How does a small protein grip a surface that mixes charge with greasy patches? This site on a Streptomyces DUF6879 domain-containing protein sets arginines and acidic residues beside aromatic rings and a short loop between two strands. The effect of each sequence change is inferred from predicted structures, so neither the structures nor the outcomes are measured.

Target: MVCHPWSRSPRPRSVPYWRTRAELITGVERNRLIETCEHDAFHLELRDDYSVPDEDGPFESWLRDEPVDYAFMKPWTQMVKRLTGEGRAVRRVRVVSHPHTPYIRWEHRTTPRNVEAGEDIRWLARHTVPGELVFPFDGKDWWLMDDRLLAVGHTVAGRVRGHEIIDDPKGIAEARSAMPCGPSPSHTANTDPDVMLRANGGRTDDEGRHPGQGRRPSHLS

Starting binder, a 66-residue miniprotein: PRLLMSKEELAEAVKAMRANGASKQDLEELEDYMEELRENGDDDDAEFVAALIEAESDDEIDALFE

Predicted complex (target, then binder):
Amino acid sequence: MVCHPWSRSPRPRSVPYWRTRAELITGVERNRLIETCEHDAFHLELRDDYSVPDEDGPFESWLRDEPVDYAFMKPWTQMVKRLTGEGRAVRRVRVVSHPHTPYIRWEHRTTPRNVEAGEDIRWLARHTVPGELVFPFDGKDWWLMDDRLLAVGHTVAGRVRGHEIIDDPKGIAEARSAMPCGPSPSHTANTDPDVMLRANGGRTDDEGRHPGQGRRPSHLS
Amino acid sequence: PRLLMSKEELAEAVKAMRANGASKQDLEELEDYMEELRENGDDDDAEFVAALIEAESDDEIDALFE
């Protein structure tokens, strides 16, 4: 018998309990939960683009090969630097399709700043994800703080509308079962060009915009 | 706090979506949001989203505010 990583009926049979009655918090409120974590915060990103109005200018400048103002990233990178400087971990996995969208190429431009602030960011090619794996929460992005508090991002047309807080053990277990490889430091060391591109996002290229990344109001996020 | 998106934010999101090539996910999210609004009795807001889905240009989107 072959052990499947997932059940063959990956879609939850019950409607997710947040779907019809969820109350959402703002990105500012979500970032406060990240900032006050005791140990770590983990983020799973599943989209190939987002709509982030506060970053439209920087992205348009980048697309036109004009100088890019990265000041919009400072609130996030300052927070992350404080957290990681105090010994807490901030980890992020980005699952992306190939060929990369212009938005994902923009993410590669901005990501070195996140990494410099201390984020552990890994890139995962979507085609390498097992075909039977179904990401929970209808494929929405989420943050998991201290393995016990979820913030699930709700989007409309790629624009984050708010975050649903889940502390129910079943929801936590669903998120954990869909986490890619653990956040071991050894996962970032690789000379494979694809891995290097995924790990550092083309640091020598100027500019870039990141609707979803920046839309994390915080960091953008 | 319930909804964090204004009609103006929705319109700008849809304009960006269209400029980048609307994905199936983006369109599904709009339709799901419209259905959510209807289920909650927010029929005027649902009709606004329906109009955004049907719009074929930024000018048509802008016209929704006239």
């Amino acid at each position: 018998m072959v052990c499947h990583p997932w059940s063959r009926s990956p879609r939850p049979r019950s409607v997710p309990y947040w779907r019809t009655r969820a109350e959402l918090i703002t990105g500012v409120e979500r970032n406060r939960l990240i900032e006050t974590c005791e140990h770590d915060a983990f983020h799973l990103e599943l989209r190939d683009d987002y709509s982030v109005p506060d970053e439209d200018g920087p992205f348009e400048s980048w697309l036109r090969d004009e100088p890019v103002d990265y000041a919009f990233m400072k609130p996030w990178t300052q927070m992350v630097k404080r957290l990681t400087g105090e010994g807490r971990a901030v980890r992020r996995v980005r699952v992306v399709s190939h060929p990369h969208t212009p938005y994902i190429r923009w993410e590669h431009r901005t990501t070195p700043r996140n990494v410099e602030a201390g984020e552990d960011i890994r890139w995962l090619a979507r085609h390498t994800v097992p075909g039977e794996l179904v990401f929970p929460f209808d494929g929405k992005d989420w943050w998991l703080m201290d393995d016990r508090l979820l913030a699930v991002g709700h989007t409309v047309a790629g624009r984050v509308r708010g975050h649903e807080i889940i502390d129910d053990p079943k929801g936590i277990a669903e998120a954990r079962s869909a986490m890619p490889c653990g956040p071991s430091p050894s996962h970032t060391a690789n000379t494979d060009p694809d891995v290097m591109l995924r790990a550092n996002g083309g640091r020598t290229d100027d500019e870039g915009r990141h609707p979803g990344q920046g839309r994390r109001p915080s960091h953008l996020s | 706090p319930r909804l964090l998106m204004s009609k103006e934010e929705l319109a700008e999101a849809v304009k960006a979506m269209r400029a980048n090539g609307a994905s199936k996910q983006d369109l599904e999210e709009l339709e799901d949001y419209m259905e959510e609004l209807r289920e909650n009795g927010d029929d005027d807001d649902a009709e606004f989203v329906a109009a955004l889905i049907e719009a074929e240009s930024d000018d048509e989107i802008d016209a929704l505010f006239e």

Every swap is made in the binder, on the parent sequence, meaning the best design so far.

## Trial 1

Would the E29R, Y33K, E36D variant bind less well than the parent sequence? Yes, far less well in the prediction, with no reliable pose.

In the parent, three residues of binder helix 2 meet the target. E29 forms a salt bridge with target R47 and hydrogen bonds with T155 and the backbone of A157 and G158. Y33 lies against target V156 and R161, and E36 pairs with R161. Adding positive charges near these arginines probably invites repulsion.

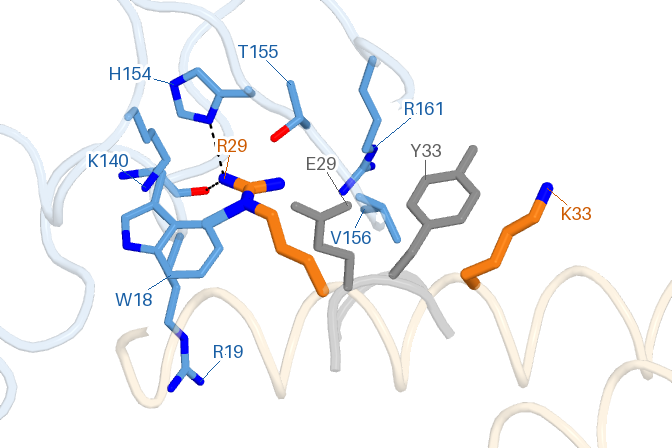
E29R and Y33K near target T155, V156 and R161, with old side chains gray, new ones orange and target residues blue. Dashes in these pictures mark polar contacts in a single prediction; the description keeps to bonds found in a majority of the models.

## Trial 2

How do E9D, E12N and E29W alter the interaction? It is predicted to weaken greatly, leaving no dependable placement.

Binder E9 and E12 only graze target R159, so suspicion falls on position 29. Tryptophan has no carboxylate to accept the target loop's hydrogen bonds.

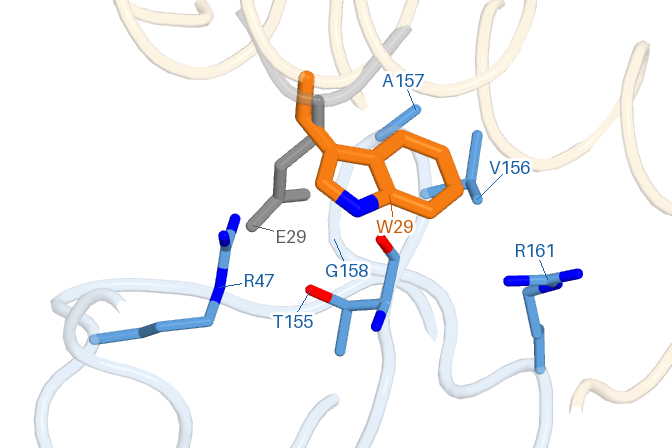
E29W laid onto the parent's pose, near target R47, T155 and A157.

## Trial 3

Up, down or flat: how do L3Y, L30Q and Y33R affect binding? Sharply down, the model predicts, and the pose is uncertain.

Binder L3 only brushes target R161, but L30 covers V156 and A157 beside Y33. Glutamine and arginine plausibly make a poor cover for that nonpolar patch.

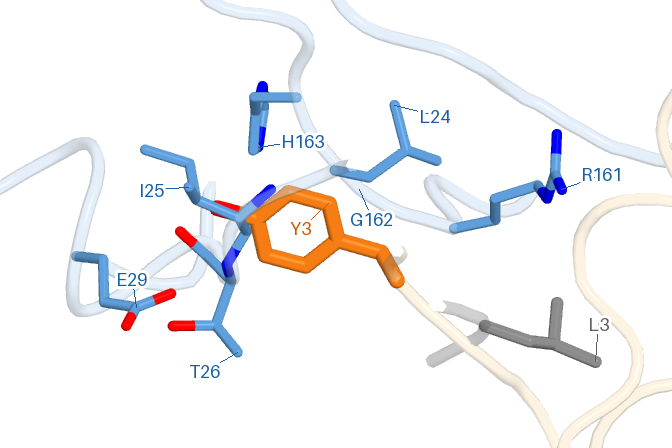
L3Y laid onto the parent's pose, near target L24, T26 and R161.

## Trial 4

What do N20Q, D26G and D45L do to affinity? They raise the predicted affinity, and all three carry forward.

Binder N20 in helix 1 had no stable contact. The longer Q20 hydrogen bonds to the backbone of target Y50 and rests on F59. G26 gives up a salt bridge with target R47 but removes a negative charge near D49, while position 45 stays off the interface. The pose shifts, pairing binder E12 with target R159 and bringing E29 against V156. Better reach and less repulsion may both help, though neither is isolated.

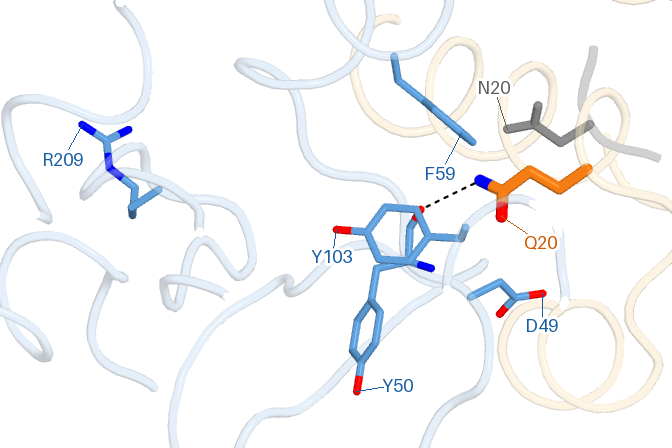
N20Q near target Y50 and F59.

## Trial 5

Would L10M, Q20H and Q25Y make a weaker binder than the new parent sequence? Yes, predicted binding falls.

The binder shifts, and both position 10 and L30 lose target V156. H20 touches target D56 and F59 but lacks the Y50 hydrogen bond, while Y25 leans on R47 as Q25 did. The lost packing and hydrogen bond are plausible costs.

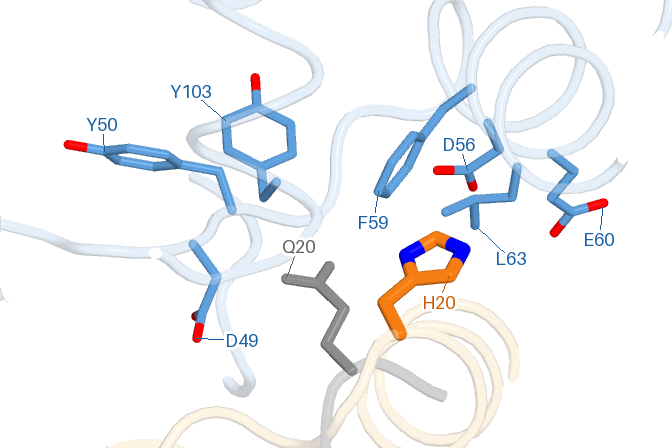
Q20H near target Y50, D56 and F59.

## Trial 6

How do D32R, E35F and E36D change the interaction? The modelled interaction is diminished.

Binder position 32 trades a salt bridge with target R19 for one with D138, and F35 finds no partner. D36, apparently too short for target R161, touches T20 instead. As the pose moves, binder E12 loses R159 and E29 loses V156. The new charge pair seems not to repay these losses.

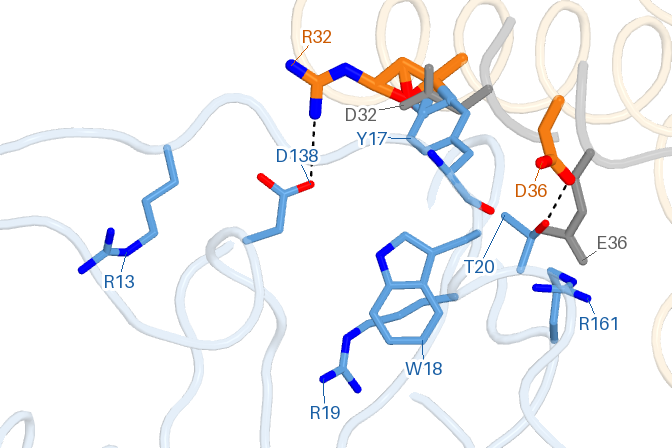
D32R and E36D near target R19, T20, D138 and R161.

## Trial 7

Does binding go up, down or stay flat with L3G, E29R and E39P? Far down in the model, which cannot place the binder confidently.

Binder L3 had rested on target L24 and T26, its backbone bonded to R161, while E39 only skimmed T20. Glycine removes that packing, proline may disrupt helix 2, and R29 again reverses the charge that suited target R47.

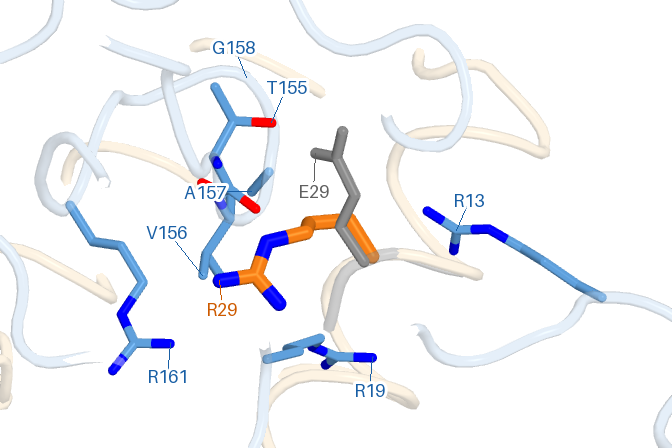
E29R laid onto the parent's pose, near target T155, A157 and G158.

## Trial 8

What happens to affinity with E9K, S23D and E35K? Its predicted value drops steeply.

Binder K9 grazes target R159 as E9 did, D23 loses serine's faint touch on D49, and position 35 remains free. In the shifted pose, binder Q20 leaves F59, E29 leaves V156 and L30 leaves A157. Like charges near target R159 and D49 may be responsible.

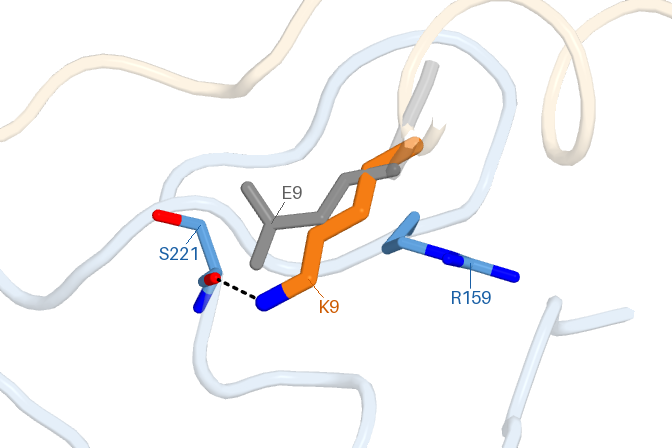
E9K near target R159.

## Trial 9

Would E9L, A13N and E39Q bind less well than the parent sequence? Yes, much less well by prediction, without a trustworthy pose.

Binder E9 and E39 were peripheral, but A13 in helix 1 sat against target R159. Asparagine may crowd that spot, and the variant also sheds two negative charges facing an arginine-rich site.

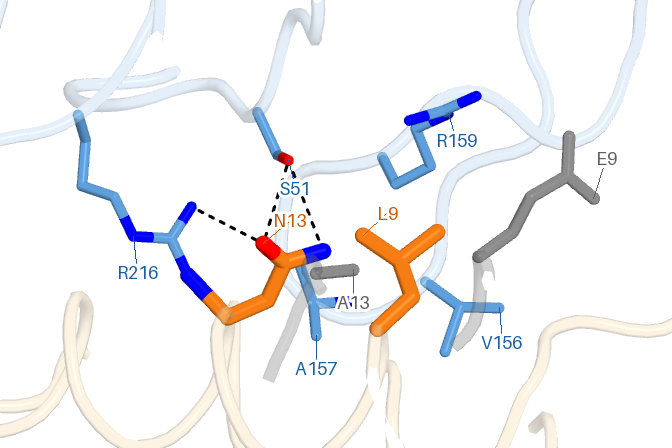
A13N and E9L near target V156, A157 and R159.

## Trial 10

How is the interaction altered by A13W, E29L and Y33H? It is expected to be far weaker, and no convincing pose emerges.

Binder W13 brings bulk where alanine met target R159, L29 cannot make glutamate's polar bonds, and H33 offers V156 and R161 a smaller ring. Any of these could contribute.

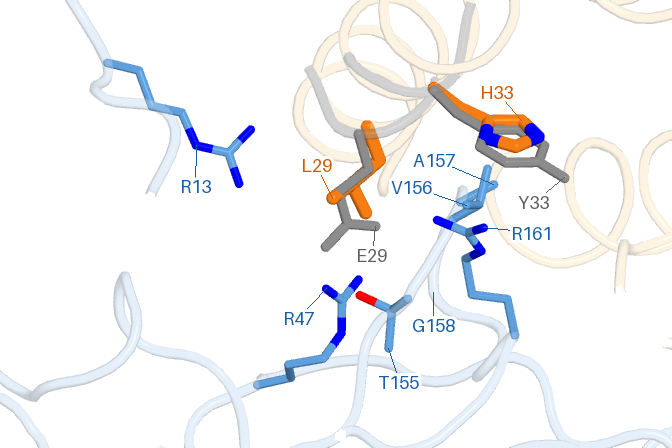
E29L and Y33H laid onto the parent's pose, near target R47, V156 and R161.

## Trial 11

Up, down or flat for M5R, Q20L and E35Q? Computed binding goes a long way down.

Binder M5, in the opening loop, nestled against target V156, R159 and R161. R5 holds none of them, perhaps repelled by the arginines. L20 keeps target F59 but loses the Y50 bond, and Q35 stays free. The binder shifts so that L4 meets both arginines, while E12 loses its salt bridge.

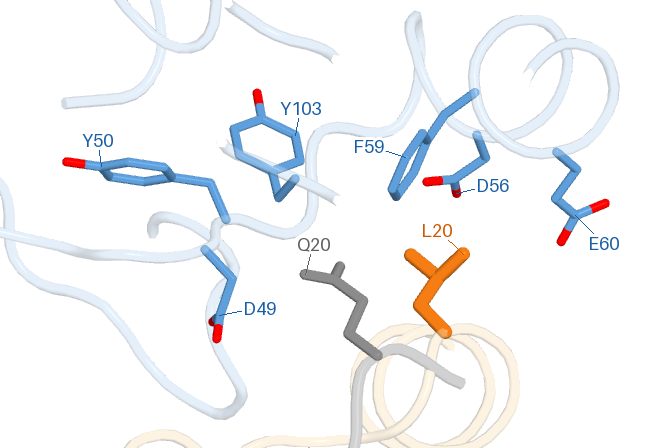
Q20L near target Y50 and F59.

## Trial 12

What do V14R, A16M and L30A do to affinity? They lower it greatly in the model, leaving the pose unresolved.

Binder V14 and A16 lightly touched target A157 and S51, where larger side chains may not fit. A30 probably leaves target V156 and A157 less well covered.

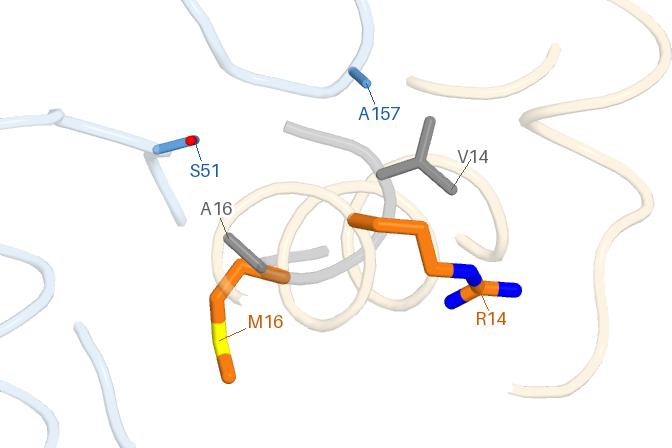
A16M and V14R laid onto the parent's pose, near target S51 and A157.

## Trial 13

Would Q20S, E29K and E39D weaken binding relative to the parent sequence? Yes, severely in the prediction, with no credible docking.

Binder S20 is probably too short for target Y50 and F59, and K29 replaces R47's acidic partner with a like charge. Position 39 had little contact to lose.

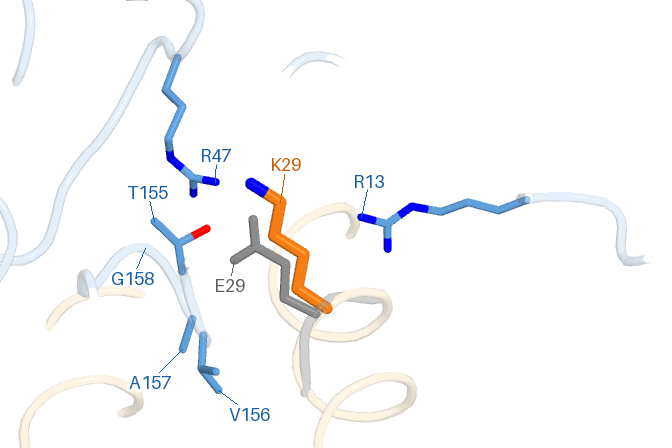
E29K laid onto the parent's pose, near target R47 and T155.

## Trial 14

How do Q25N, E29V and E39D affect the interaction? The model has it much diminished and finds no firm pose.

Binder N25 shortens a side chain that lay along target R47. V29 avoids charge repulsion but supplies no salt bridge or side-chain hydrogen bonds, suggesting that neutrality is not enough.

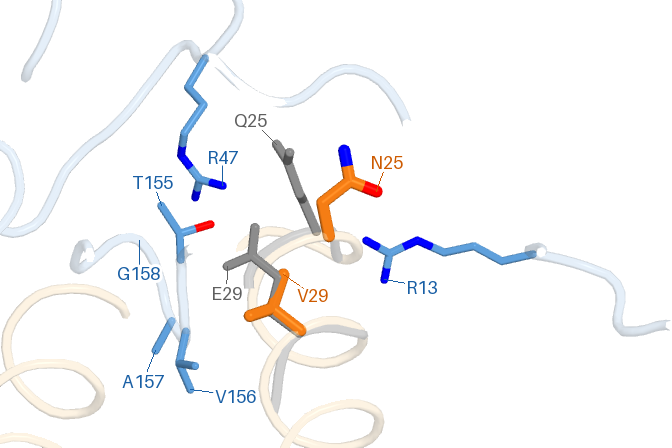
E29V and Q25N laid onto the parent's pose, near target R47 and T155.

## Trial 15

Is binding up, down or flat with Q20K, E28H and E29I? Predicted binding is far down, and the placement is doubtful.

Binder E28 had no lasting contact. K20 puts a charge where glutamine met target Y50 and F59, and I29 cannot accept hydrogen bonds from the A157 and G158 backbone, a likely loss.

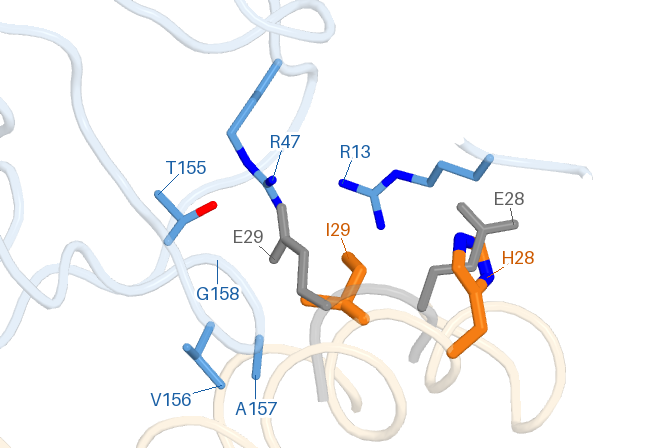
E29I and E28H laid onto the parent's pose, near target R47, A157 and G158.

## Trial 16

What do E12D, A22G and L27Q do to affinity? They raise it in the prediction, and all three are kept.

Binder D12 only grazes target R159, giving up the salt bridge, and positions 22 and 27 make no regular contact before or after. The pose shifts: binder A19 gains target E60, while L3 leaves T26 and L30 leaves V156. These contacts do not readily explain the gain.

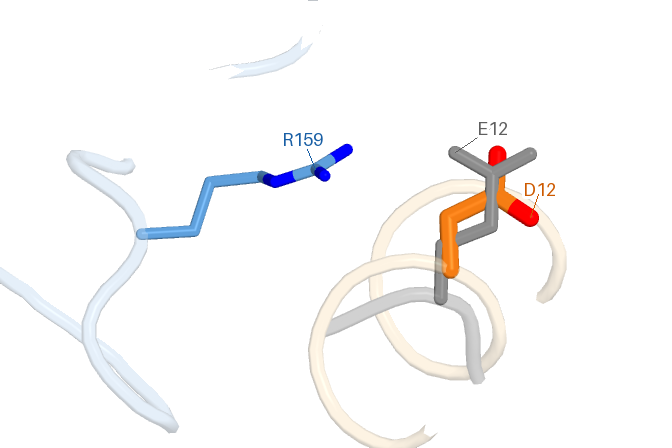
E12D near target R159.

## What the target wants

The best design combines N20Q, D26G and D45L with E12D, A22G and L27Q. It has a confidently modelled interface and is predicted to bind far better than the start.

Final binder: PRLLMSKEELADAVKAMRAQGGSKQGQEELEDYMEELRENGDDDLAEFVAALIEAESDDEIDALFE

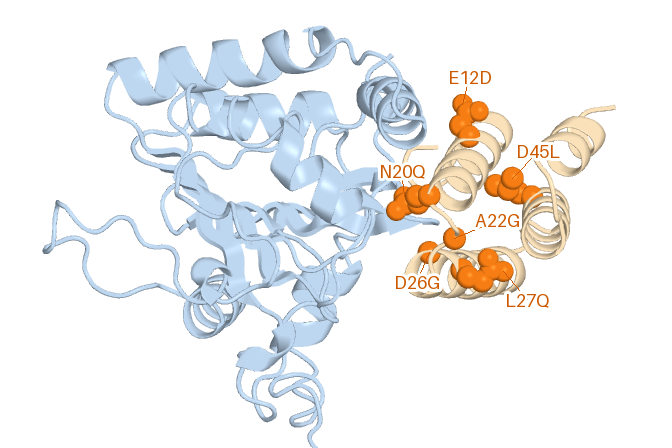
The final complex, target pale blue and binder pale orange, with side chains changed from the start as orange spheres.

Swaps always came in groups, so preferences at single positions are inferences. The predictions most consistently favor glutamate at binder position 29, engaging target R47, T155 and the A157 and G158 backbone. Every variant with a basic, aromatic or aliphatic replacement lost its reliable pose.

Around it, they favor binder M5, L10, M17, L30 and Y33 as a largely nonpolar cover for target V156 and A157. A small A13 suits target R159, and the long acidic E36 suits R161. On the other flank, binder Q20 rests on target F59, A19 meets E60, and S23 hydrogen bonds to D49.

The predictions discourage positive charge facing the target's arginines, acids beside its D49, and smaller or more polar side chains over V156 and A157. They do not demand every salt bridge, since both improvements gave one up.